Design review of a nanobody against small ribosomal subunit protein eS24

The target was small ribosomal subunit protein eS24 from a Thermoprotei archaeon, possibly a single domain of it.

Target sequence: MALNLYNFRRETRGIAMAEAVKTEFKIEILKERDNQLLERKELELIVHHFARGTPRVYDVRQYLASQFKVDINTVYIRKMITEFGVGRSRAEVHIYRSPERARKVEPLHIILKNLPPEERKKKLEELRRSKT

Starting nanobody, numbered sequentially like the target: QVQLVESGGGLVQPGGSLRLSCVDSRSISSVLIRNWYRQAPGKERELVAALFIFDATDYADSVKGRFTISRDNAKNTVYLQMRDLKPEDTAVYYCNLEIGFPDDDDPWGQGTQVTVSS

Predicted starting complex, target first:
């Protein structure tokens, strides 16, 4: 596993930095579990968004990738529920060792949910064409 | 409030070894990245070693193969094992934790002096 994560993150950090400057959150980790078999870290988080409305899944995904300094394609938000009246959301998140592992393990519907709408539409069209 | 305590520095001859320790007295659960930096007199602080998610590591080219970063979560401690020390490794060494609360400063220790003299 001779991963050059620091150099890899520097190459992807440029993309993440351009996107992440738009939205900042305060992240509180409630639970953390290493799943060595699936090569992923499983997190329960509180995302504080204060005076803003419920954030988009993709915005939180981008912020987490920038904070952990990992490739965004390793980060997947499985569930995010805004807590009534307090400007915060509870999220279940998976972070994989690699994008390849994520594509192999994470269910397709979660992968699609973590894409912006235009990218989701493109991905669905590609999948339809490859079946035909 | 996070408090970091570095130790293990000192005076050593070239080719010698030291192990630096950094104890996180608050046991922060939201630590994203664990780093060691160093600063020689008149120079900018530079990243020496980083410990990432999944215990992946990366090192400055000048120390690869000689330095090893590790951690012991039970002791809330980050280590920097330094071998084959050279005069150019002389610096104050700082540990640093990158955490998930952007309105809190990332914790830094006070630093520990490492001096390698012939």
């Amino acid at each position: 596993m001779a991963l050059n994560l620091y150099n890899f993150r520097r190459e992807t950090r440029g993309i993440a930095m351009a996107e992440a400057v738009k939205t900042e959150f305060k992240i509180e980790i409630l639970k953390e579990r290493d799943n060595q078999l699936l090569e992923r870290k499983e997190l329960e988080l509180i995302v504080h968004h204060f005076a803003r409305g419920t954030p988009r899944v993709y915005d939180v995904r981008q912020y987490l990738a920038s904070q952990f300094k990992v490739d965004i394609n390793t980060v997947y938000i499985r569930k995010m529920i805004t807590e009534f009246g307090v400007g915060r959301s509870r999220a279940e998140v998976h972070i994989y060792r690699s994008p390849e592992r994520a594509r192999k393990v994470e269910p397709l519907h979660i992968i699609l949910k973590n894409l912006p709408p235009e990218e989701r539409k493109k991905k669905l069209e590609e999948l339809r064409r490859s079946k035909t | 409030q996070v408090q970091l305590v570095e130790s293990g520095g000192g005076l050593v001859q070239p080719g010698g070894s030291l192990r630096l320790s950094c104890v996180d007295s608050r046991s922060i659960s939201s630590v994203l990245i664990r780093n060691w930096y160093r600063q020689a007199p008149g120079k900018e602080r530079e990243l020496v070693a980083a410990l990432f998610i999944f215990d992946a590591t990366d090192y400055a080219d000048s120390v690869k193969g000689r330095f090893t970063i590790s951690r012991d979560n039970a002791k809330n401690t980050v280590y920097l094992q330094m071998r084959d020390l050279k005069p150019e490794d002389t610096a104050v060494y700082y540990c640093n934790l990158e955490i998930g609360f952007p309105d809190d400063d990332d914790p830094w220790g006070q630093g520990t002096q490492v001096t390698v003299s012939s």

All structures and binding outcomes here were predicted from modelled complexes, and none was measured.

The predicted verdict on phenylalanine 52 to tyrosine, in the binder's CDR2, was reduced binding. Phe52 had rested against the target's Arg9, and the mutant could not be placed reliably on the target. The added hydroxyl may have lacked room or a polar partner. The starting design remained the template.

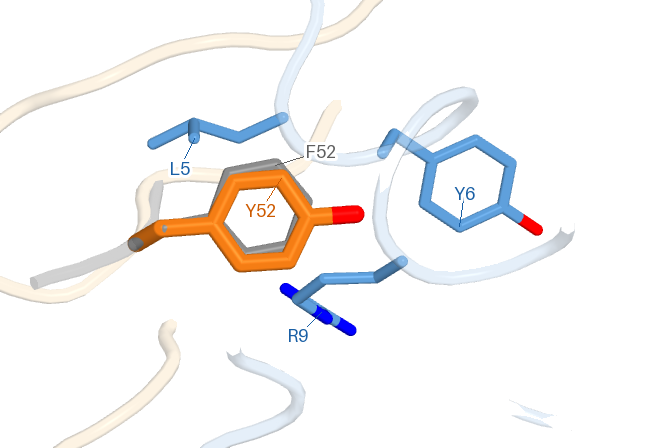
Phenylalanine 52 to tyrosine, overlaid on the earlier design's pose near target Leu5, Tyr6 and Arg9, with the old side chain gray, the new one orange and target residues blue, as in all close-ups. Only one of the repeated predictions is pictured each time, with dashes for its possible hydrogen bonds; the text counts only contacts that most of the models share.

Aspartate 58 to serine, also in CDR2, was likely a wash for predicted binding. Asp58 had only grazed the target's Tyr6, and serine made no lasting contact in a shifted pose. The carboxylate apparently contributed little, and the template was unchanged.

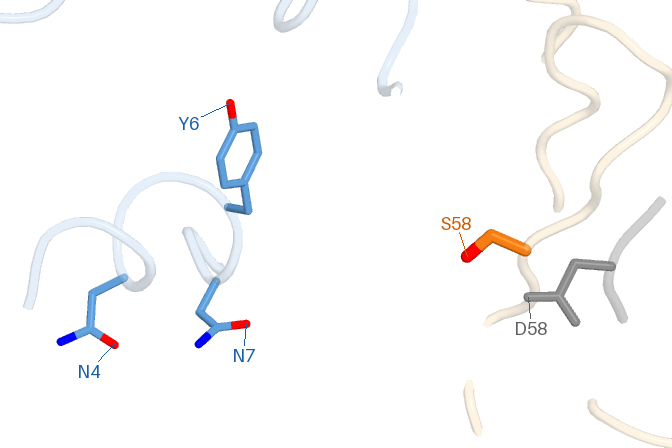
Aspartate 58 to serine, with target Asn4, Tyr6 and Asn7.

The bottom line on isoleucine 33 to arginine, in CDR1, was far poorer predicted binding. Ile33 had lain against the target's Lys69, whereas the mutant had no dependable binding mode and was dropped. A long, positively charged side chain beside a lysine plausibly brought both crowding and repulsion.

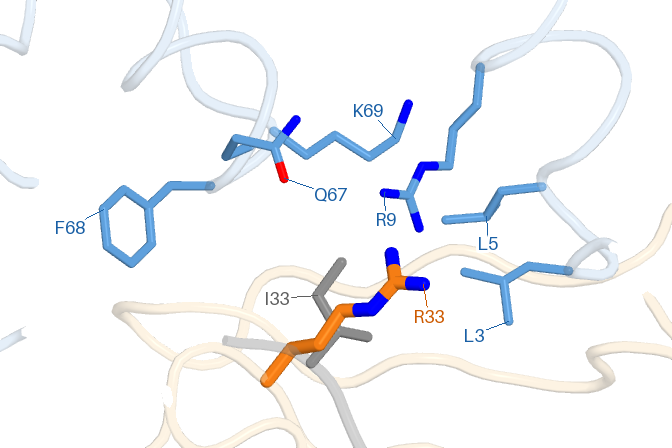
Isoleucine 33 to arginine, with target Arg9, Gln67, Phe68 and Lys69.

With serine 29 changed to glycine in CDR1, the binder's engagement with the target was predicted to be impaired. Ser29 had only brushed the target's Ile29 and Glu32, yet the mutant's placement became uncertain. Such light contacts hardly explained the loss, though glycine may have loosened the loop. The template kept serine.

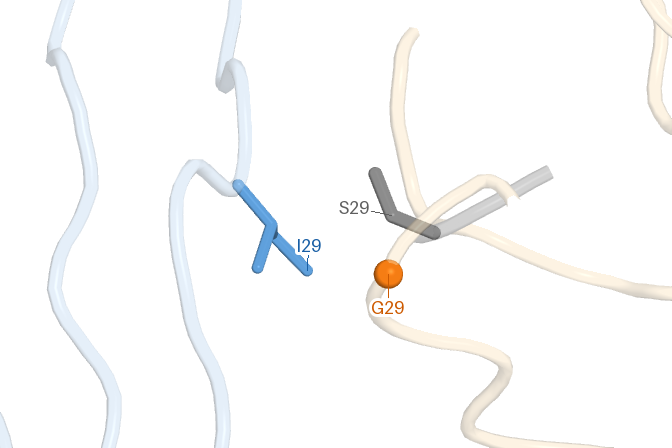
Serine 29 to glycine, with target Ile29.

The CDR2 mutant carrying threonine 57 to aspartate behaved as a compromised binder in the models and was set aside. Thr57 had no persistent contact with the target, and the mutant gave no trustworthy pose, so the contacts offered no explanation.

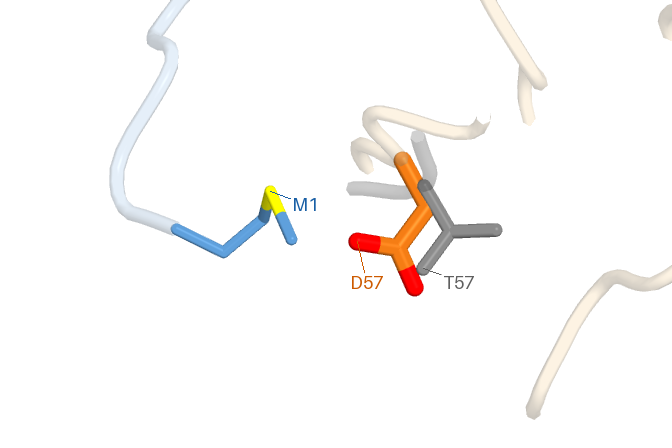
Threonine 57 to aspartate, with target Met1.

The computed verdict on isoleucine 33 to proline was improved binding. Proline lay against the target's Lys69 as isoleucine had, but the pose moved. The binder's Ser29 now packed against target Ile29 and hydrogen bonded to target Glu32, which also bonded to the backbone of binder Ser30. In exchange, binder Ile53 left target Phe68, and binder Gly100 lost its backbone pairing with target Ile27. Compact and uncharged, unlike arginine, proline may have held CDR1 in a shape that suited the target's strands. This mutant became the template.

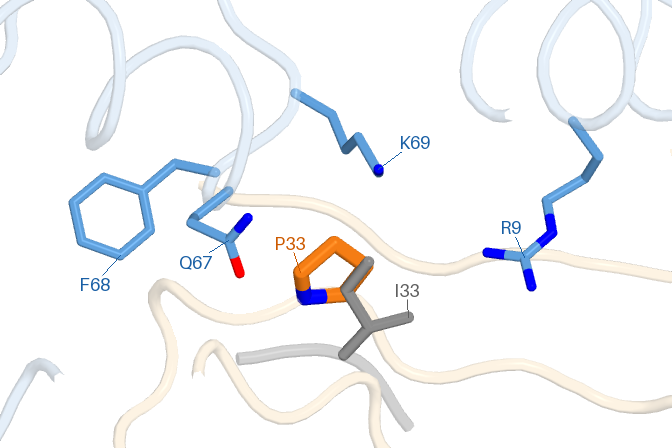
Isoleucine 33 to proline, with target Gln67, Phe68 and Lys69.

Phenylalanine 54 to valine, in CDR2, was likely a major setback for predicted binding. The ring had spread across the target's Arg40, Lys41, Ile95, Tyr96 and Arg97, and with valine no reliable complex emerged. Arginine and lysine have long nonpolar stems on which a ring can lie, and valine, although hydrophobic, was probably too small to cover them. The template kept phenylalanine.

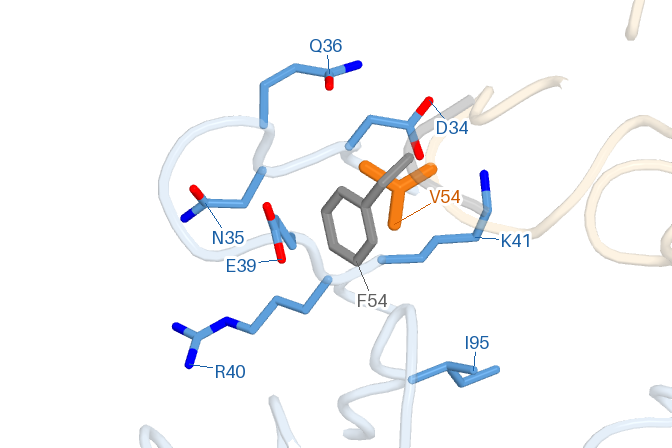
Phenylalanine 54 to valine, with target Glu39, Arg40, Lys41 and Ile95.

For serine 30 to tryptophan, in CDR1, the bottom line was essentially unaffected binding in the models. The serine hydroxyl had hydrogen bonded to the target's Glu32 and Lys41. In a shifted pose, tryptophan gave up those bonds but kept the backbone bond to Glu32. The hydroxyl thus seemed dispensable and the added bulk harmless, and the template stayed as it was.

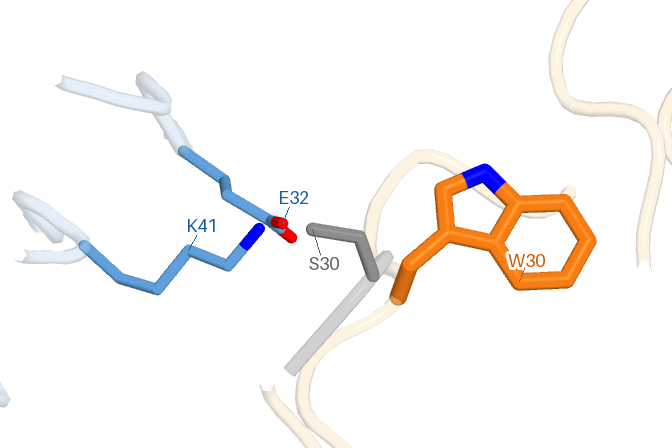
Serine 30 to tryptophan, with target Glu32 and Lys41.

When the binder took on serine 29 to leucine, its predicted engagement was preserved. Leucine still packed against the target's Ile29 but could not keep serine's hydrogen bond to target Glu32. The pose shifted and the backbone of binder Val31 bonded to Glu32, perhaps compensating. The substitution was not carried forward.

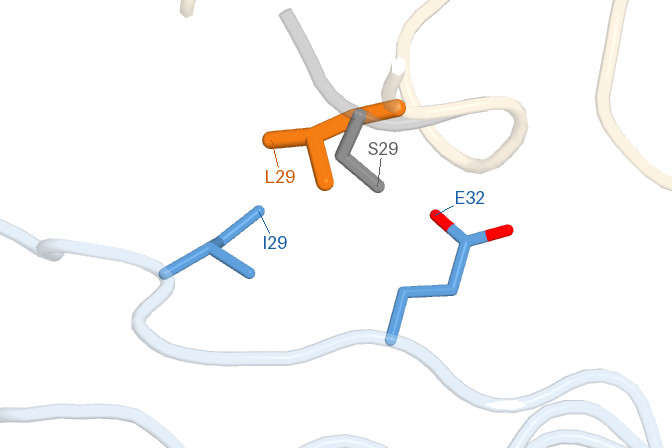
Serine 29 to leucine, with target Ile29 and Glu32.

The CDR2 mutant with alanine 56 to valine was modelled as roughly equivalent to the template, which was retained. Neither side chain held a contact with the target. The pose moved, breaking the bond from the binder's Gly100 backbone to target Tyr63 and separating binder Phe101 from target Lys26, at no evident cost.

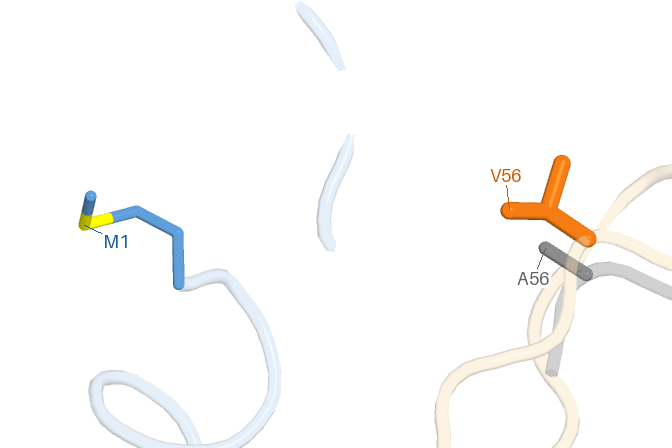
Alanine 56 to valine, with target Met1.

The predicted verdict on valine 31 to isoleucine, in CDR1, was reduced binding. Val31 had nestled against the target's Lys41, Leu43 and Phe68. Isoleucine kept these contacts and also reached target Glu32, so no lost contact accounted for the decline. The extra carbon may have overfilled a snug site or crowded the carboxylate. Valine stayed in the template.

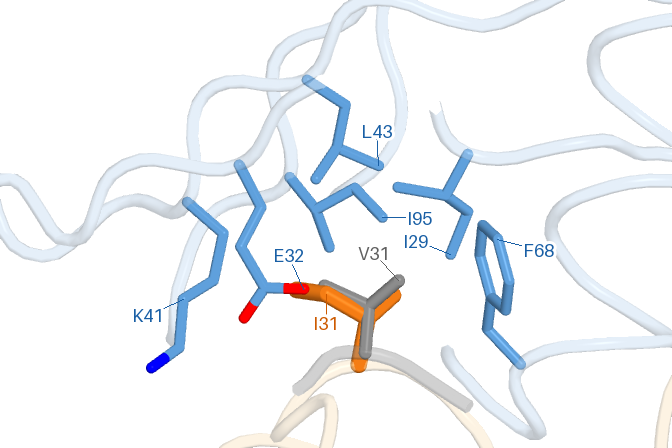
Valine 31 to isoleucine, with target Glu32, Lys41, Leu43 and Phe68.

Leucine 32 to arginine, in CDR1, likely made little difference to predicted binding. Arginine lay against the target's Phe68 as leucine had, although binder Ser29 no longer packed against target Ile29. Its long stem presumably stood in for leucine while the charge found no partner. The template kept leucine.

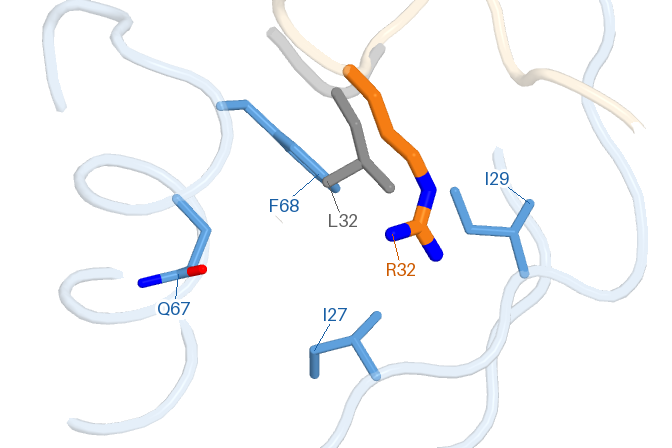
Leucine 32 to arginine, with target Ile27, Ile29, Gln67 and Phe68.

The bottom line on alanine 56 to glycine was poorer predicted binding, and the mutant was dropped. Neither residue engaged the target steadily. The pose shifted and binder Gly100 lost its bond to target Tyr63, but the valine mutant had lost the same bond without harm. Greater flexibility in CDR2 was a more plausible cause.

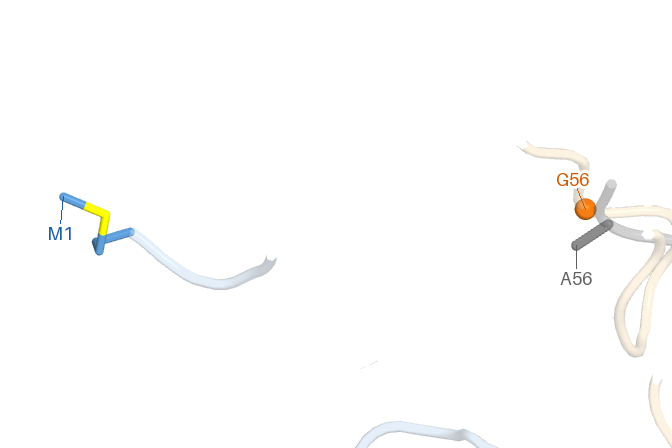
Alanine 56 to glycine, with target Met1.

With alanine 56 changed to arginine, the binder's engagement was predicted to be enhanced. Where alanine had made no regular contact, arginine hydrogen bonded to the backbone of the target's Lys69, in the loop following a helix. The gain came although binder Ser29 stopped packing against target Ile29, and binder Gly100 and Phe101 parted from target Tyr63 and Lys26, respectively. Arginine probably succeeded by offering a long reach and a hydrogen bond donor, which valine and glycine lacked. This mutant became the template.

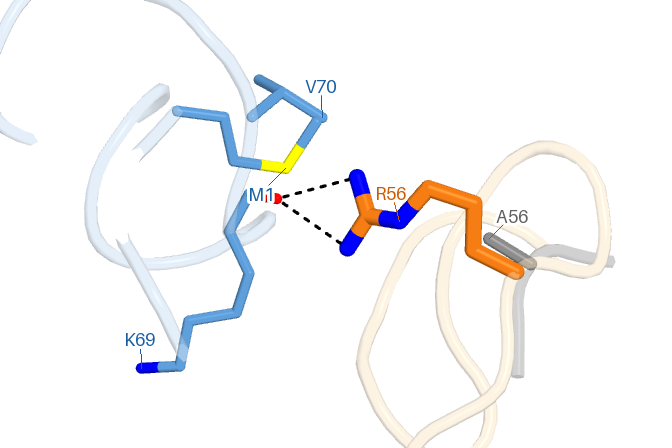
Alanine 56 to arginine, with target Met1, Lys69 and Val70.

The mutant with aspartate 58 to arginine behaved much like the template in the predictions. Asp58 had been resting against the target's Leu5, and arginine found no stable contact. In the altered pose, binder Arg56 bonded to the backbone of target Arg97 but also came near its positive charge, effects that may have cancelled. The template kept aspartate.

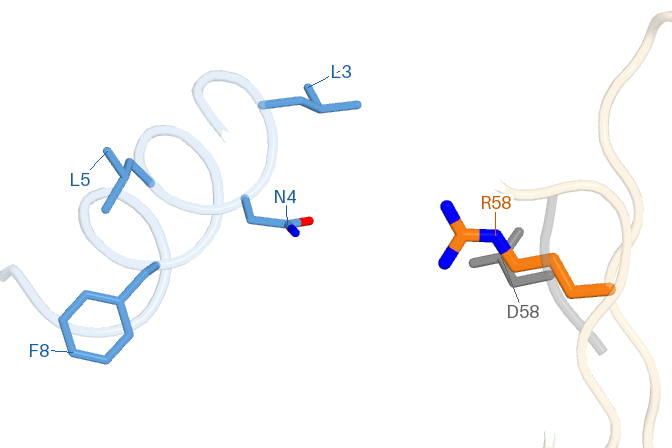
Aspartate 58 to arginine, with target Leu3, Asn4, Leu5 and Phe8.

The computed verdict on phenylalanine 54 to aspartate was sharply reduced binding. The ring had covered the target's Glu39, Arg40, Lys41, Ile95, Tyr96 and Arg97, and the mutant could not be positioned with confidence. Despite the basic residues there, a negative charge did not replace it. Together with the valine result, this suggested a need for broad nonpolar coverage, and Phe54 stayed.

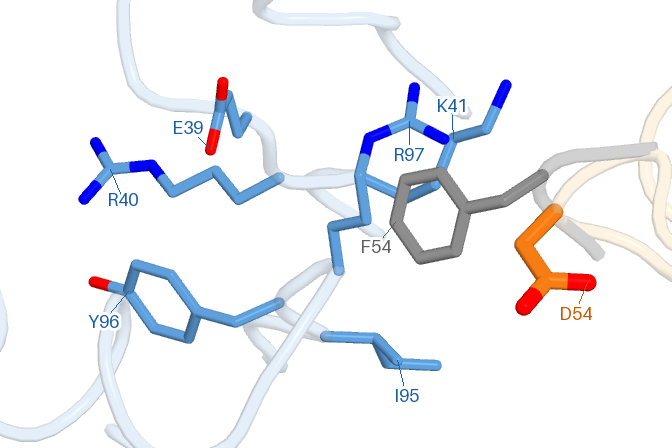
Phenylalanine 54 to aspartate, overlaid on the earlier design's pose, with target Glu39, Arg40, Lys41, Ile95, Tyr96 and Arg97.

Leucine 32 to phenylalanine was likely an improvement in predicted binding. Leucine had touched the target's Ile29 and Phe68, and the ring extended this to Ile27 and Gln67, bridging strand and helix. As the pose adjusted, binder Val31 reached target Ile29, the backbone of binder Glu98 bonded to target Gln67, and binder Phe101 regained target Lys26. Binder Ser30 lost its backbone bond to target Glu32. A flat ring probably filled this largely hydrophobic site better than leucine or arginine, and the mutant became the template.

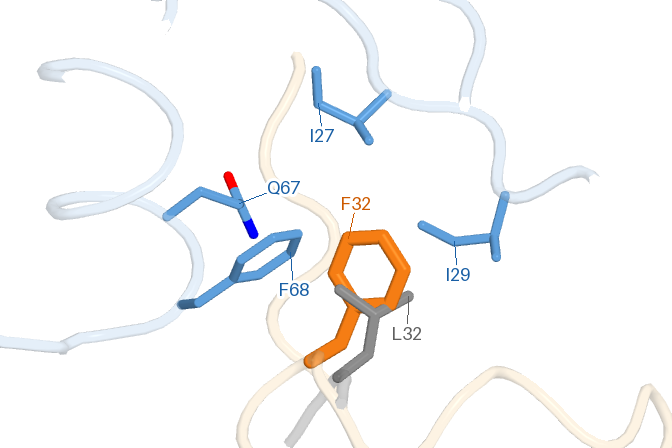
Leucine 32 to phenylalanine, with target Ile27, Ile29, Gln67 and Phe68.

For glycine 100 to proline, in CDR3, the bottom line was poorer predicted binding. The glycine backbone had hydrogen bonded to the target's Tyr63, whereas proline packed against target Gln67 instead. The pose shifted, pulling binder Phe32 and Glu98 away from Gln67 and binder Val31 away from target Ile29. Proline lacks an amide hydrogen and restricts the backbone, which may have disturbed both CDR3 and the neighbouring CDR1 contacts. The template kept glycine.

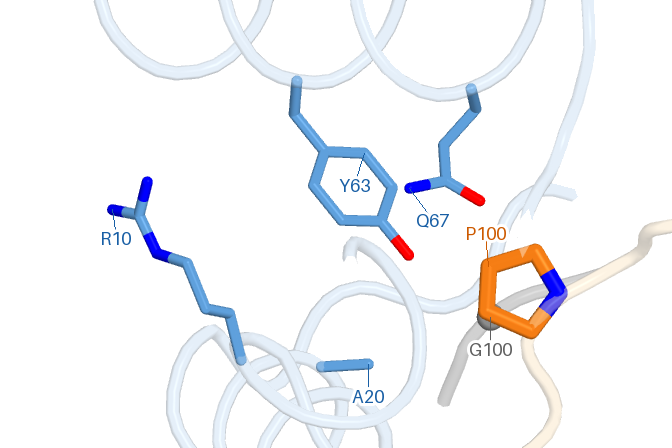
Glycine 100 to proline, with target Tyr63 and Gln67.

The best design combined isoleucine 33 to proline, alanine 56 to arginine and leucine 32 to phenylalanine. It was predicted to bind far better than the starting nanobody, with a confidently modelled interface.

Final sequence: QVQLVESGGGLVQPGGSLRLSCVDSRSISSVFPRNWYRQAPGKERELVAALFIFDRTDYADSVKGRFTISRDNAKNTVYLQMRDLKPEDTAVYYCNLEIGFPDDDDPWGQGTQVTVSS

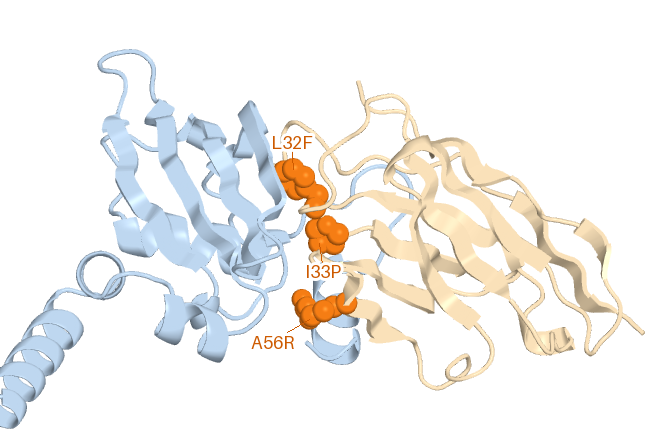
The whole final complex, with the target pale blue, the binder pale orange and the side chains that differ from the start shown as orange spheres.

Overall, the predictions favored a binder that covered the target's nonpolar surfaces with aromatic rings. Binder Phe54 lay across target Arg40, Lys41, Ile95, Tyr96 and Arg97, while binder Phe32 spanned target Ile27, Ile29, Gln67 and Phe68. Between these patches, binder position 31 preferred valine to the larger isoleucine against target Lys41, Leu43 and Phe68. Near target Lys69, the models favored proline at binder position 33, phenylalanine at 52, and an arginine at 56 able to reach the target backbone. They also favored keeping Gly100 in CDR3, bonded to target Tyr63.

The salt bridge from binder Glu98 to target Lys69 was untested, as were the packing contacts of binder Leu47, Ile53, Phe101 and Pro102. Binder positions 30 and 58 tolerated the substitutions tried, and 29 accepted leucine. The predictions argued most strongly against a small or acidic residue at binder position 54 and arginine at 33. They also disfavored tyrosine at 52, aspartate at 57, proline at 100, and glycine at 29 or 56, even though some of these positions had little or no contact with the target.